# Shaping a minibinder for a bacterial SRPBCC family protein

The target is a bacterial SRPBCC family protein, or possibly one domain of it: MKNIGLTLLSLLVLLPFASRADERALLVVAEAVEINAQPAEVWKFVKRFDGLKDWHPAFAKSEIIKGRDGHVGAVRALTVKDGPTFTEELLAINDASMAYTYDIIESPLPLDRYQSTMTVKPNSSGGTTVTWIGTFVRKNPRDNLAEGESDAGAVKFISGAYAGGLQNLKKVMESK

The starting design is a minibinder of 75 residues: MKKKLKVKVIPASSEEELEELVEKYIEKLKEEGKTNYLVSVMESPNGVKVITIDEDDVIVFVPYGPNVKFIEEEE

Backbone model:
Amino acid sequence: MKNIGLTLLSLLVLLPFASRADERALLVVAEAVEINAQPAEVWKFVKRFDGLKDWHPAFAKSEIIKGRDGHVGAVRALTVKDGPTFTEELLAINDASMAYTYDIIESPLPLDRYQSTMTVKPNSSGGTTVTWIGTFVRKNPRDNLAEGESDAGAVKFISGAYAGGLQNLKKVMESK
Amino acid sequence: MKKKLKVKVIPASSEEELEELVEKYIEKLKEEGKTNYLVSVMESPNGVKVITIDEDDVIVFVPYGPNVKFIEEEE
């Protein structure tokens, strides 16, 4: 049997799996959109880590505050329209697979251990599927939380942010 | 327009099991004659994810134990 496509997993042997799972459930959100535009054009546009403000309607500002855009270790500051600022770090980017992964360094959101992956892929119609996947836990470890602090509330919040952003990305990319 | 995806999360009890599960899934895709899929491997201090994407399915493989939960969007 060949171990095709998993060469990056061999690096994980050097990082012992010592962490215990948090008692809070790991929550997963995935949203996707079909875009009638070439995958390379979509990737070129979305891979800009400081470019989130150019397509995601919730954000007033996005800018690199540490490192360089598109390079692992880059940190972006994102400012919600009439709202708080987040900081996020680029953990991995791969132009061949058209994907990048980032996490949140500091956030006022009721979430912890957030990690997210954006992917761009050719679809069967000559266009592009963009998928946005997040994993996280709720910040407050207690039960009987207000709706905005519950597991379901966190999922609903992130799912809405992903879906709304992707819908506008589609509009931007298809407006030629 | 939203794309409807079938999302599944597959937990693994170790990184070794994660590799085995992913390899078996890729073998399944090949046996089904699927050629247009993406495998993305991302690692961080927060965990390892392997994401396989074909035309209809997103499979997220995670090396977390039984504390993995996902909420699927209803159609």

The site lies mostly on the target's beta strands, with loops and part of a helix nearby. It mixes hydrophobic residues such as Val28 and Ala32 with polar ones such as Thr101 and Gln115. A script chooses the mutations, and each design is built on the running best and compared with it. No binder here has been made or tested, so all structures and binding outcomes are computed predictions.

## 1. What does Val9Ile + Glu19Lys do?

Val9, on the binder's first strand, only grazes the target's Val28. Glu19, in its first helix, has no lasting target contact.

The design is superior by the score and becomes the running best. Ile9 packs against Val28, while Lys19 stays out of the interface. As the pose shifts, the binder's Val7 also reaches Val28, and its Asn36 and Ser40 gain hydrogen bonds while Ser44 loses one. Isoleucine's extra carbon plausibly fills a hydrophobic gap, though the two mutations are not tested separately.

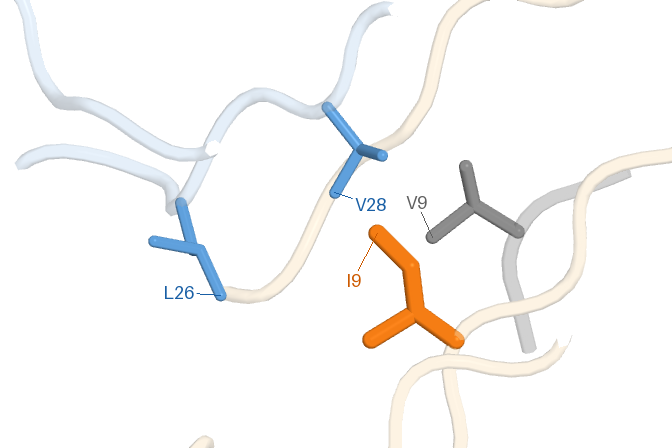
Val9Ile beside the target's Leu26 and Val28, with the old side chain in gray, the new one in orange and target residues in blue. Throughout, dashed lines are the polar contacts of just the one model drawn; the text follows the consensus of the predictions, so the two can differ.

## 2. How does Lys3Ile + Lys69Tyr fare?

The binder's Lys3, in its N-terminal loop, packs on the target's Ala32, Glu34 and Thr129, forms a salt bridge with Glu34 and pairs its backbone with Ala32. Lys69, in the binder's second helix, rests on the target's Ala25 and pairs its backbone with Leu26.

By the score this is far inferior, and both mutations are dropped. The model cannot place the binder reliably, so there are no new contacts to interpret. Isoleucine cannot form the salt bridge, but either mutation could be responsible.

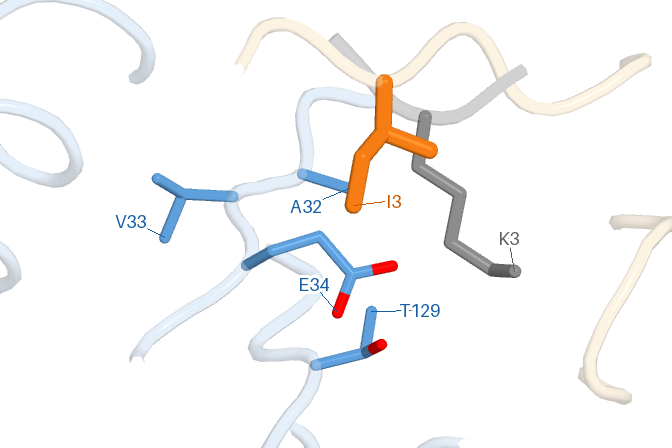
Lys3Ile with the target's Ala32, Val33, Glu34 and Thr129.

## 3. What comes of Gly65Ala + Ile71Met?

Both are loop positions near the binder's C-terminus. Gly65 makes no regular contact, and Ile71 just brushes the target's Val28.

The score is essentially unchanged, and the running best stays. Neither new residue holds a contact, which suggests that these positions contribute little in this pose.

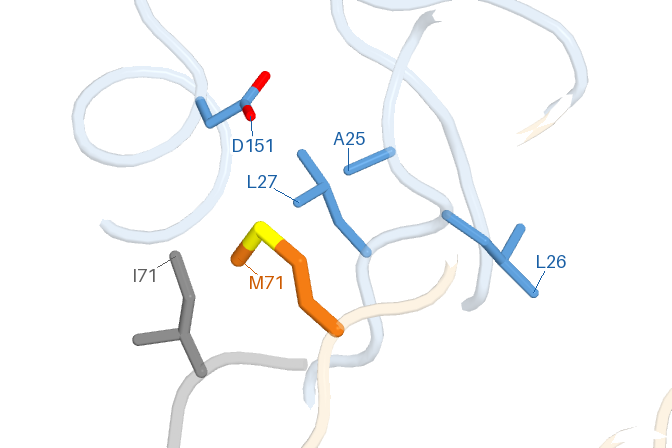
Ile71Met near the target's Ala25, Leu26, Leu27 and Asp151, with the old binder overlaid on the new pose.

## 4. Where does Lys2Val + Glu55Asp lead?

The binder's Lys2 forms a salt bridge with the target's Glu31. Glu55, in another binder loop, has no consistent partner.

This pair proves superior by the score and is carried forward. Val2 packs against the target's Glu31 and Val33 on a strand and Ala163, Leu166 and Gln167 on the helix. Asp55 forms a salt bridge with the target's Lys121. The binder's Leu5 gains a backbone bond to Ala30, and its Asn36 and Asp54 make new contacts with Lys121, although Lys3 loses its bridge to Glu34.

Valine probably suits the largely hydrophobic nook between strand and helix, and the shorter aspartate may position its charge better. Either or both could account for the gain.

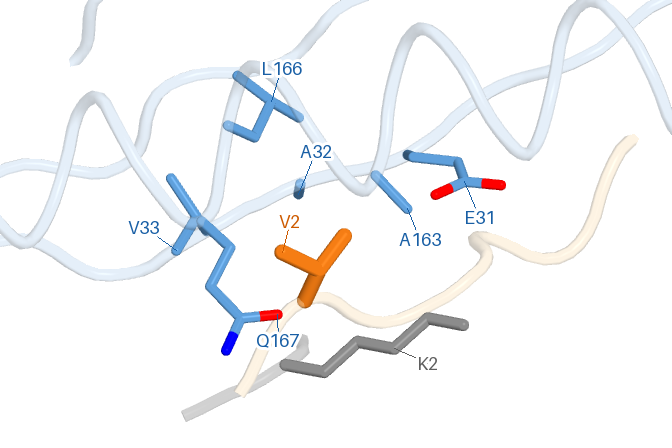
Lys2Val among the target's Glu31, Val33, Ala163, Leu166 and Gln167.

## 5. What happens with Lys4Asn + Ser40Asn?

The binder's Lys4 lies against the target's Glu31. Ser40, on the binder's second strand, makes glancing contact with the target's Thr101 and Thr117.

The result is far inferior by the score and is discarded. Yet Asn4 hydrogen-bonds to Glu31 and the backbone of the target's Ala30, and Asn40 bonds to both threonines. Meanwhile, the binder's Asn36 and Asp54 lose contacts with Lys121. The contacts do not fully explain so large a drop, but polar groups must give up water to meet, so extra hydrogen bonds need not bring a net gain.

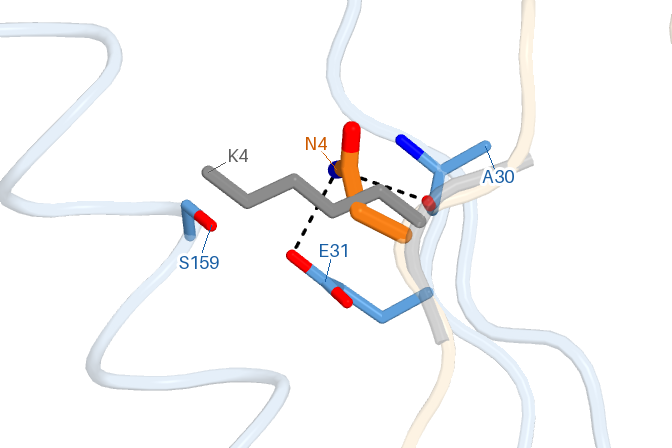
Lys4Asn with the target's Ala30, Glu31 and Ser159.

## 6. What is the effect of Gly47His?

Gly47 sits in the loop after the binder's second strand and has no persistent contact with the target.

This single mutation leaves the design far inferior by the score, so glycine stays. His47 finds no partner either. The pose shifts, and the binder loses its contacts from Glu43 to the target's Gln115, Ile53 to Ile133 and Asn36 to Lys121. Glycine allows backbone angles that other residues resist, so it may be shaping this loop.

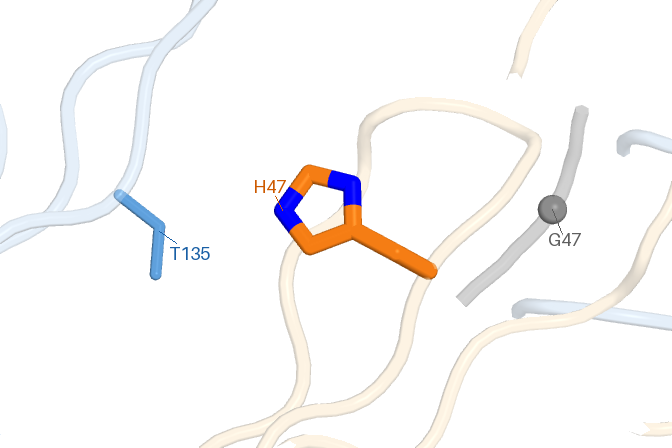
Gly47His near the target's Thr135, with the old binder overlaid on the new pose.

## 7. How does Leu5Ala + Glu43Met compare?

The binder's Leu5 packs on the target's Ala30 and Ala32 and pairs its backbone with Ala30. Glu43, in a binder loop, hydrogen-bonds through its backbone to the target's Gln115.

The score marks the design as far inferior, and it is set aside. Both backbone bonds survive, but Ala5 cannot reach Ala32, and in the shifted pose the binder's Val58 loses Ala30. Small target side chains leave room that leucine probably fills better than alanine, although Met43 may share the blame.

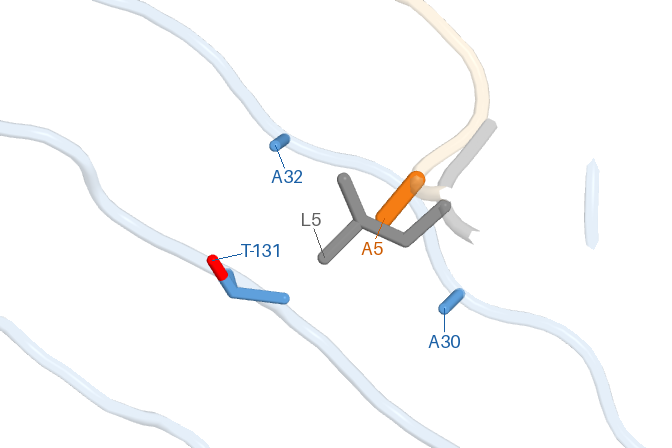
Leu5Ala with the target's Ala30, Ala32 and Thr131.

## 8. What follows from Val58Ile + Val60Ile?

Both valines sit on the binder's fourth strand. Val58 packs against the target's Ala30 and Ile133, and Val60 against its Val28.

The design comes out inferior by the score, so the valines remain. Ile58 keeps Ile133 but loses Ala30, Ile60 keeps Val28, and the pose shifts. The valine-to-isoleucine swap that accompanied a gain at position 9 may crowd a surface that already fits here.

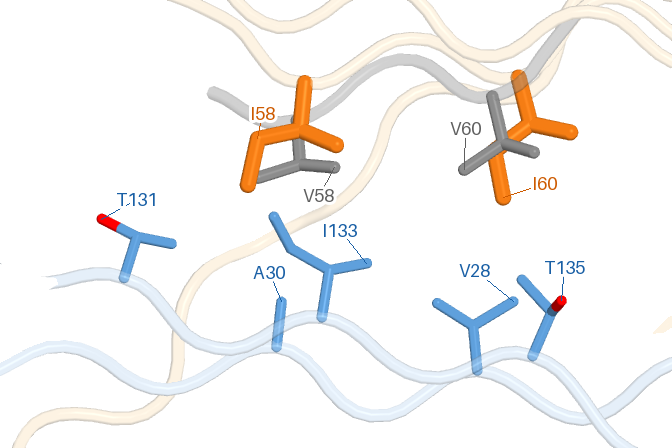
Val58Ile + Val60Ile facing the target's Val28, Ala30, Thr131, Ile133 and Thr135.

## 9. What does Leu5Glu + Lys69Met bring?

The binder's Leu5 covers the target's Ala30 and Ala32. Lys69 now rests on the target's Glu23 and still pairs its backbone with Leu26.

Far inferior by the score, this design yields no trustworthy pose and is dropped. A charged glutamate probably suits the alanine patch poorly. However, both designs that replace Lys69 lose a reliable pose, so that lysine may matter too.

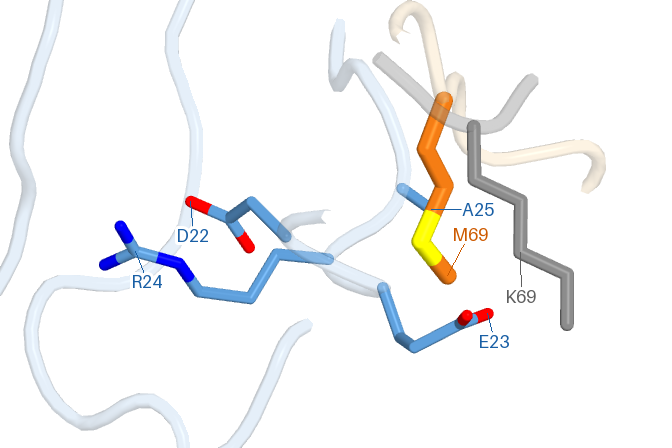
Lys69Met near the target's Asp22, Glu23, Arg24 and Ala25, with the variant overlaid on the earlier design's pose.

## 10. How does Val2His + Lys49Asn turn out?

The binder's Val2 occupies the nook by the target's Val33, Ala163 and Leu166. Lys49, on the binder's third strand, hydrogen-bonds to the target's Gln115 and Thr135.

The design is far inferior by the score and goes no further. His2 only skims the target's Glu31 and Ala32, and Asn49 hardly reaches Gln115. The pose shifts, and the binder's Leu5 loses its backbone bond. A polar ring seems a poor match for the nook, like the original lysine, but the shorter side chain at 49 could also contribute.

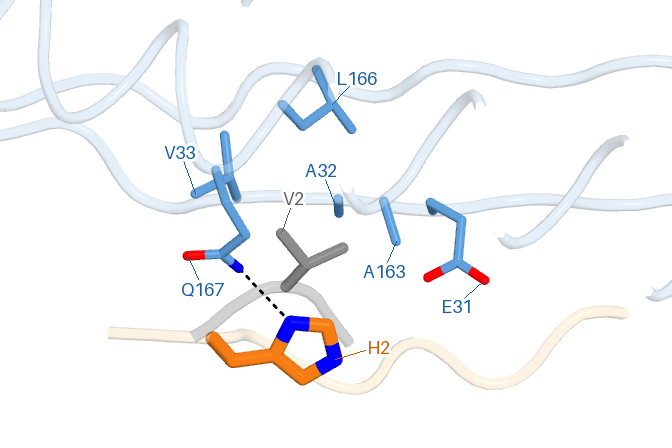
Val2His with the target's Glu31, Ala32, Val33, Ala163, Leu166 and Gln167.

## 11. What changes with Lys4Gly + Asp55His?

The binder's Lys4 packs on the target's Glu31, and its Asp55 forms the salt bridge with the target's Lys121.

By the score the design is inferior, so the running best holds. The binder adopts a different pose in which neither new residue keeps a contact. Each mutation removes a charge that faced an opposite one, which may help explain the move.

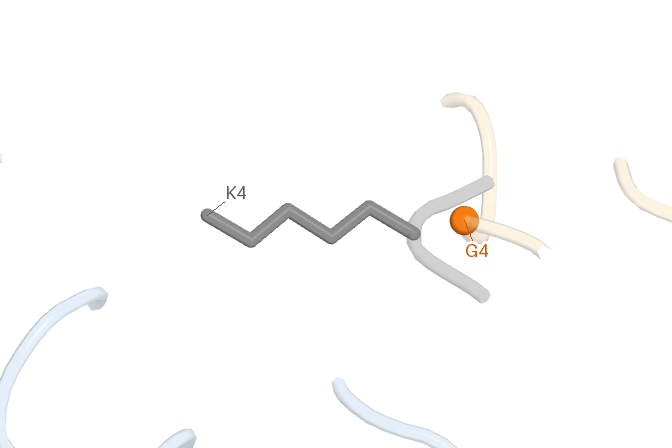
Lys4Gly, with the old binder overlaid on the new pose and no target residue close enough to draw.

## 12. What does Asn67Ser do?

Asn67, in the binder's second helix, lightly touches the target's Ala21, Asp22 and Arg113.

The design is superior by the score and takes over as the running best. Ser67 itself only grazes the target's Glu23. However, the binder's Phe70 now packs on the target's Asp22 and Arg24, and Met42 reaches Ala92, while Lys69 loses its backbone bond and Ile71 loses Ala25. The benefit looks indirect: a smaller residue may let this segment settle differently against the target's loop.

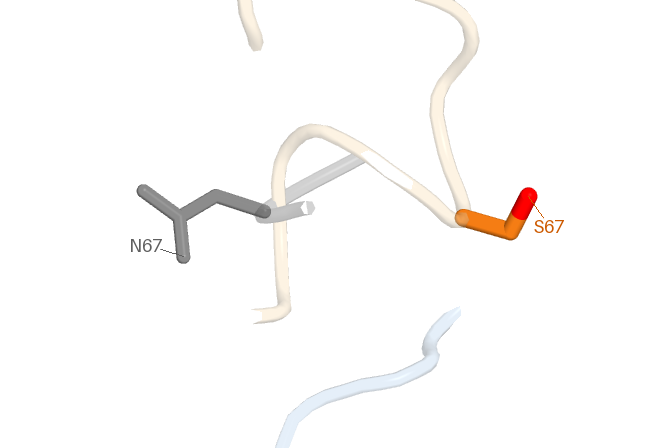
Asn67Ser, with the old binder overlaid on the new pose and no target residue within drawing range.

## 13. How does Asn46Tyr fare?

The binder's loop residue Asn46 packs on the target's Leu26 and Thr135. It also hydrogen-bonds to Thr135's side chain and to the backbones of the target's Arg113 and Thr135.

Tyrosine is inferior by the score and is not kept. It retains only the Leu26 contact, and the pose shifts, costing the binder's Lys4 its links to the target's Glu31 and Ser159. Asparagine's compact amide both donates and accepts hydrogen bonds, in a geometry that a long aromatic side chain probably cannot match.

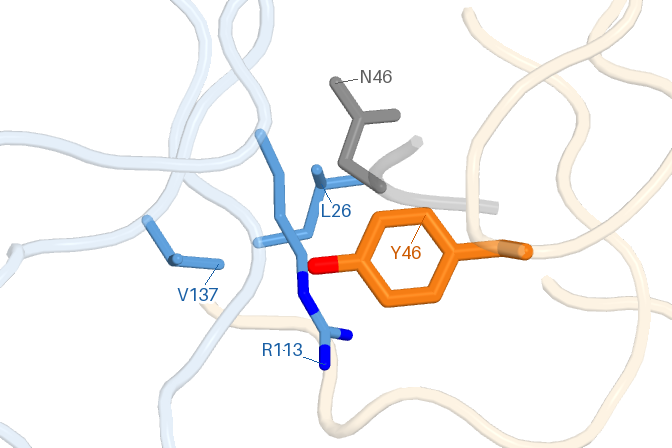
Asn46Tyr with the target's Leu26, Arg113 and Val137.

## 14. What comes of Ser44Lys?

Ser44, in the same binder loop, sits against the target's Gln115.

The score puts this design down as far inferior, and serine stays. Lys44 makes only faint contact with Gln115. The pose shifts, and although the binder's Ile51, Val62 and Lys69 gain packing, its Lys4 and Asn36 lose contacts. A long, charged side chain may not fit where the loop approaches the target so closely.

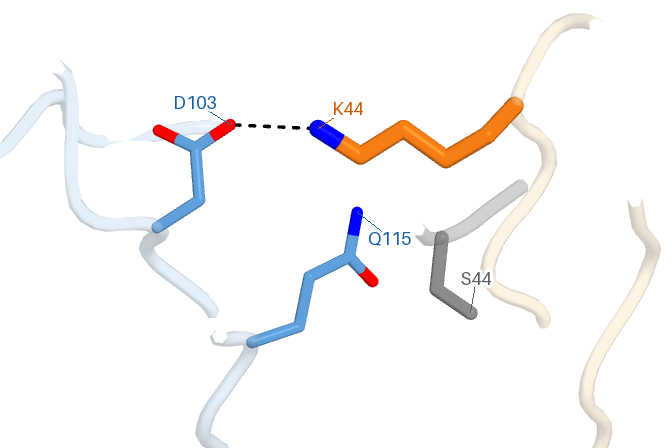
Ser44Lys with the target's Asp103 and Gln115.

## 15. Where does Asn36Trp + Phe70Asp lead?

The binder's loop residue Asn36 packs on the target's Lys121 and hydrogen-bonds to the backbone of Pro122. Phe70, in the binder's second helix, lies against the target's Asp22, Arg24, Arg113 and Val137.

This combination is far inferior by the score and is rejected. Neither new residue maintains a contact, and the pose shifts. Tryptophan may be too bulky for asparagine's spot, while aspartate lacks phenylalanine's broad face and could be repelled by Asp22. Their effects cannot be separated.

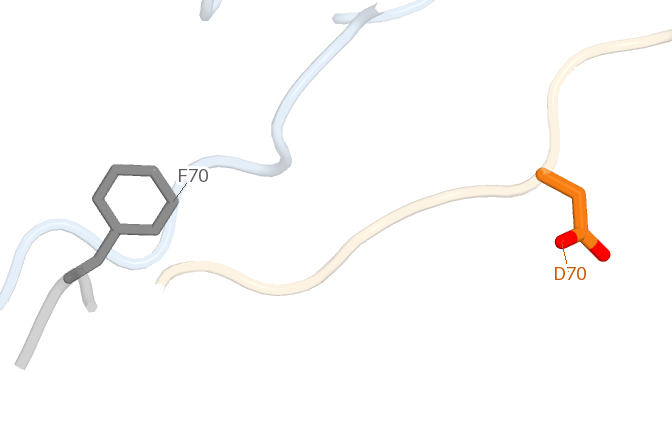
Phe70Asp, with the old binder overlaid on the new pose and no target residue near enough to show.

## Which design is best overall?

Design 12 is the overall best, carrying Lys2Val + Val9Ile + Glu19Lys + Glu55Asp + Asn67Ser. It is far superior to the start by the score, and its interface is predicted with confidence.

Its sequence is: MVKKLKVKIIPASSEEELKELVEKYIEKLKEEGKTNYLVSVMESPNGVKVITIDDDDVIVFVPYGPSVKFIEEEE

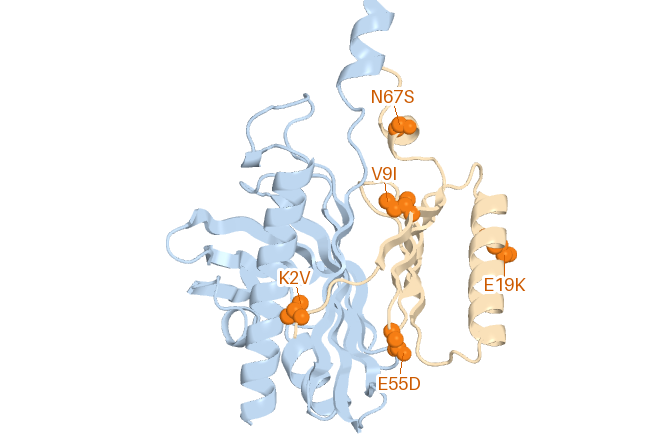
The final complex, with the target in pale blue, the binder in pale orange and side chains that differ from the start as orange spheres.

## What does this target want from a binder?

The predictions favor closely fitted aliphatic side chains along the target's strands. The binder's Val2 fills the nook by the target's Val33 and Leu166, Leu5 covers Ala30 and Ala32, and Val7, Ile9 and Val60 gather around Val28. The binder's Ile53 and Val58 cover Ile133, while its residues 3 and 5 pair their backbones with the target's strand.

Around this core, the models favor a compact amide at binder position 46, a small residue at 44, glycine at 47 and serine over asparagine at 67. The binder's Met42 and Phe70 supply broad packing, Asn36 and Asp55 engage the target's Lys121, and Lys4 pairs with its Glu31.

The predictions argue most directly against the bulkier replacements tried at binder positions 44, 46 and 47. Evidence from paired mutations also cautions against polar residues at 2, shrinking or charging 5, enlarging 58 and 60 together, replacing Asn36, Lys69 or Phe70, and removing the charges at 4 and 55.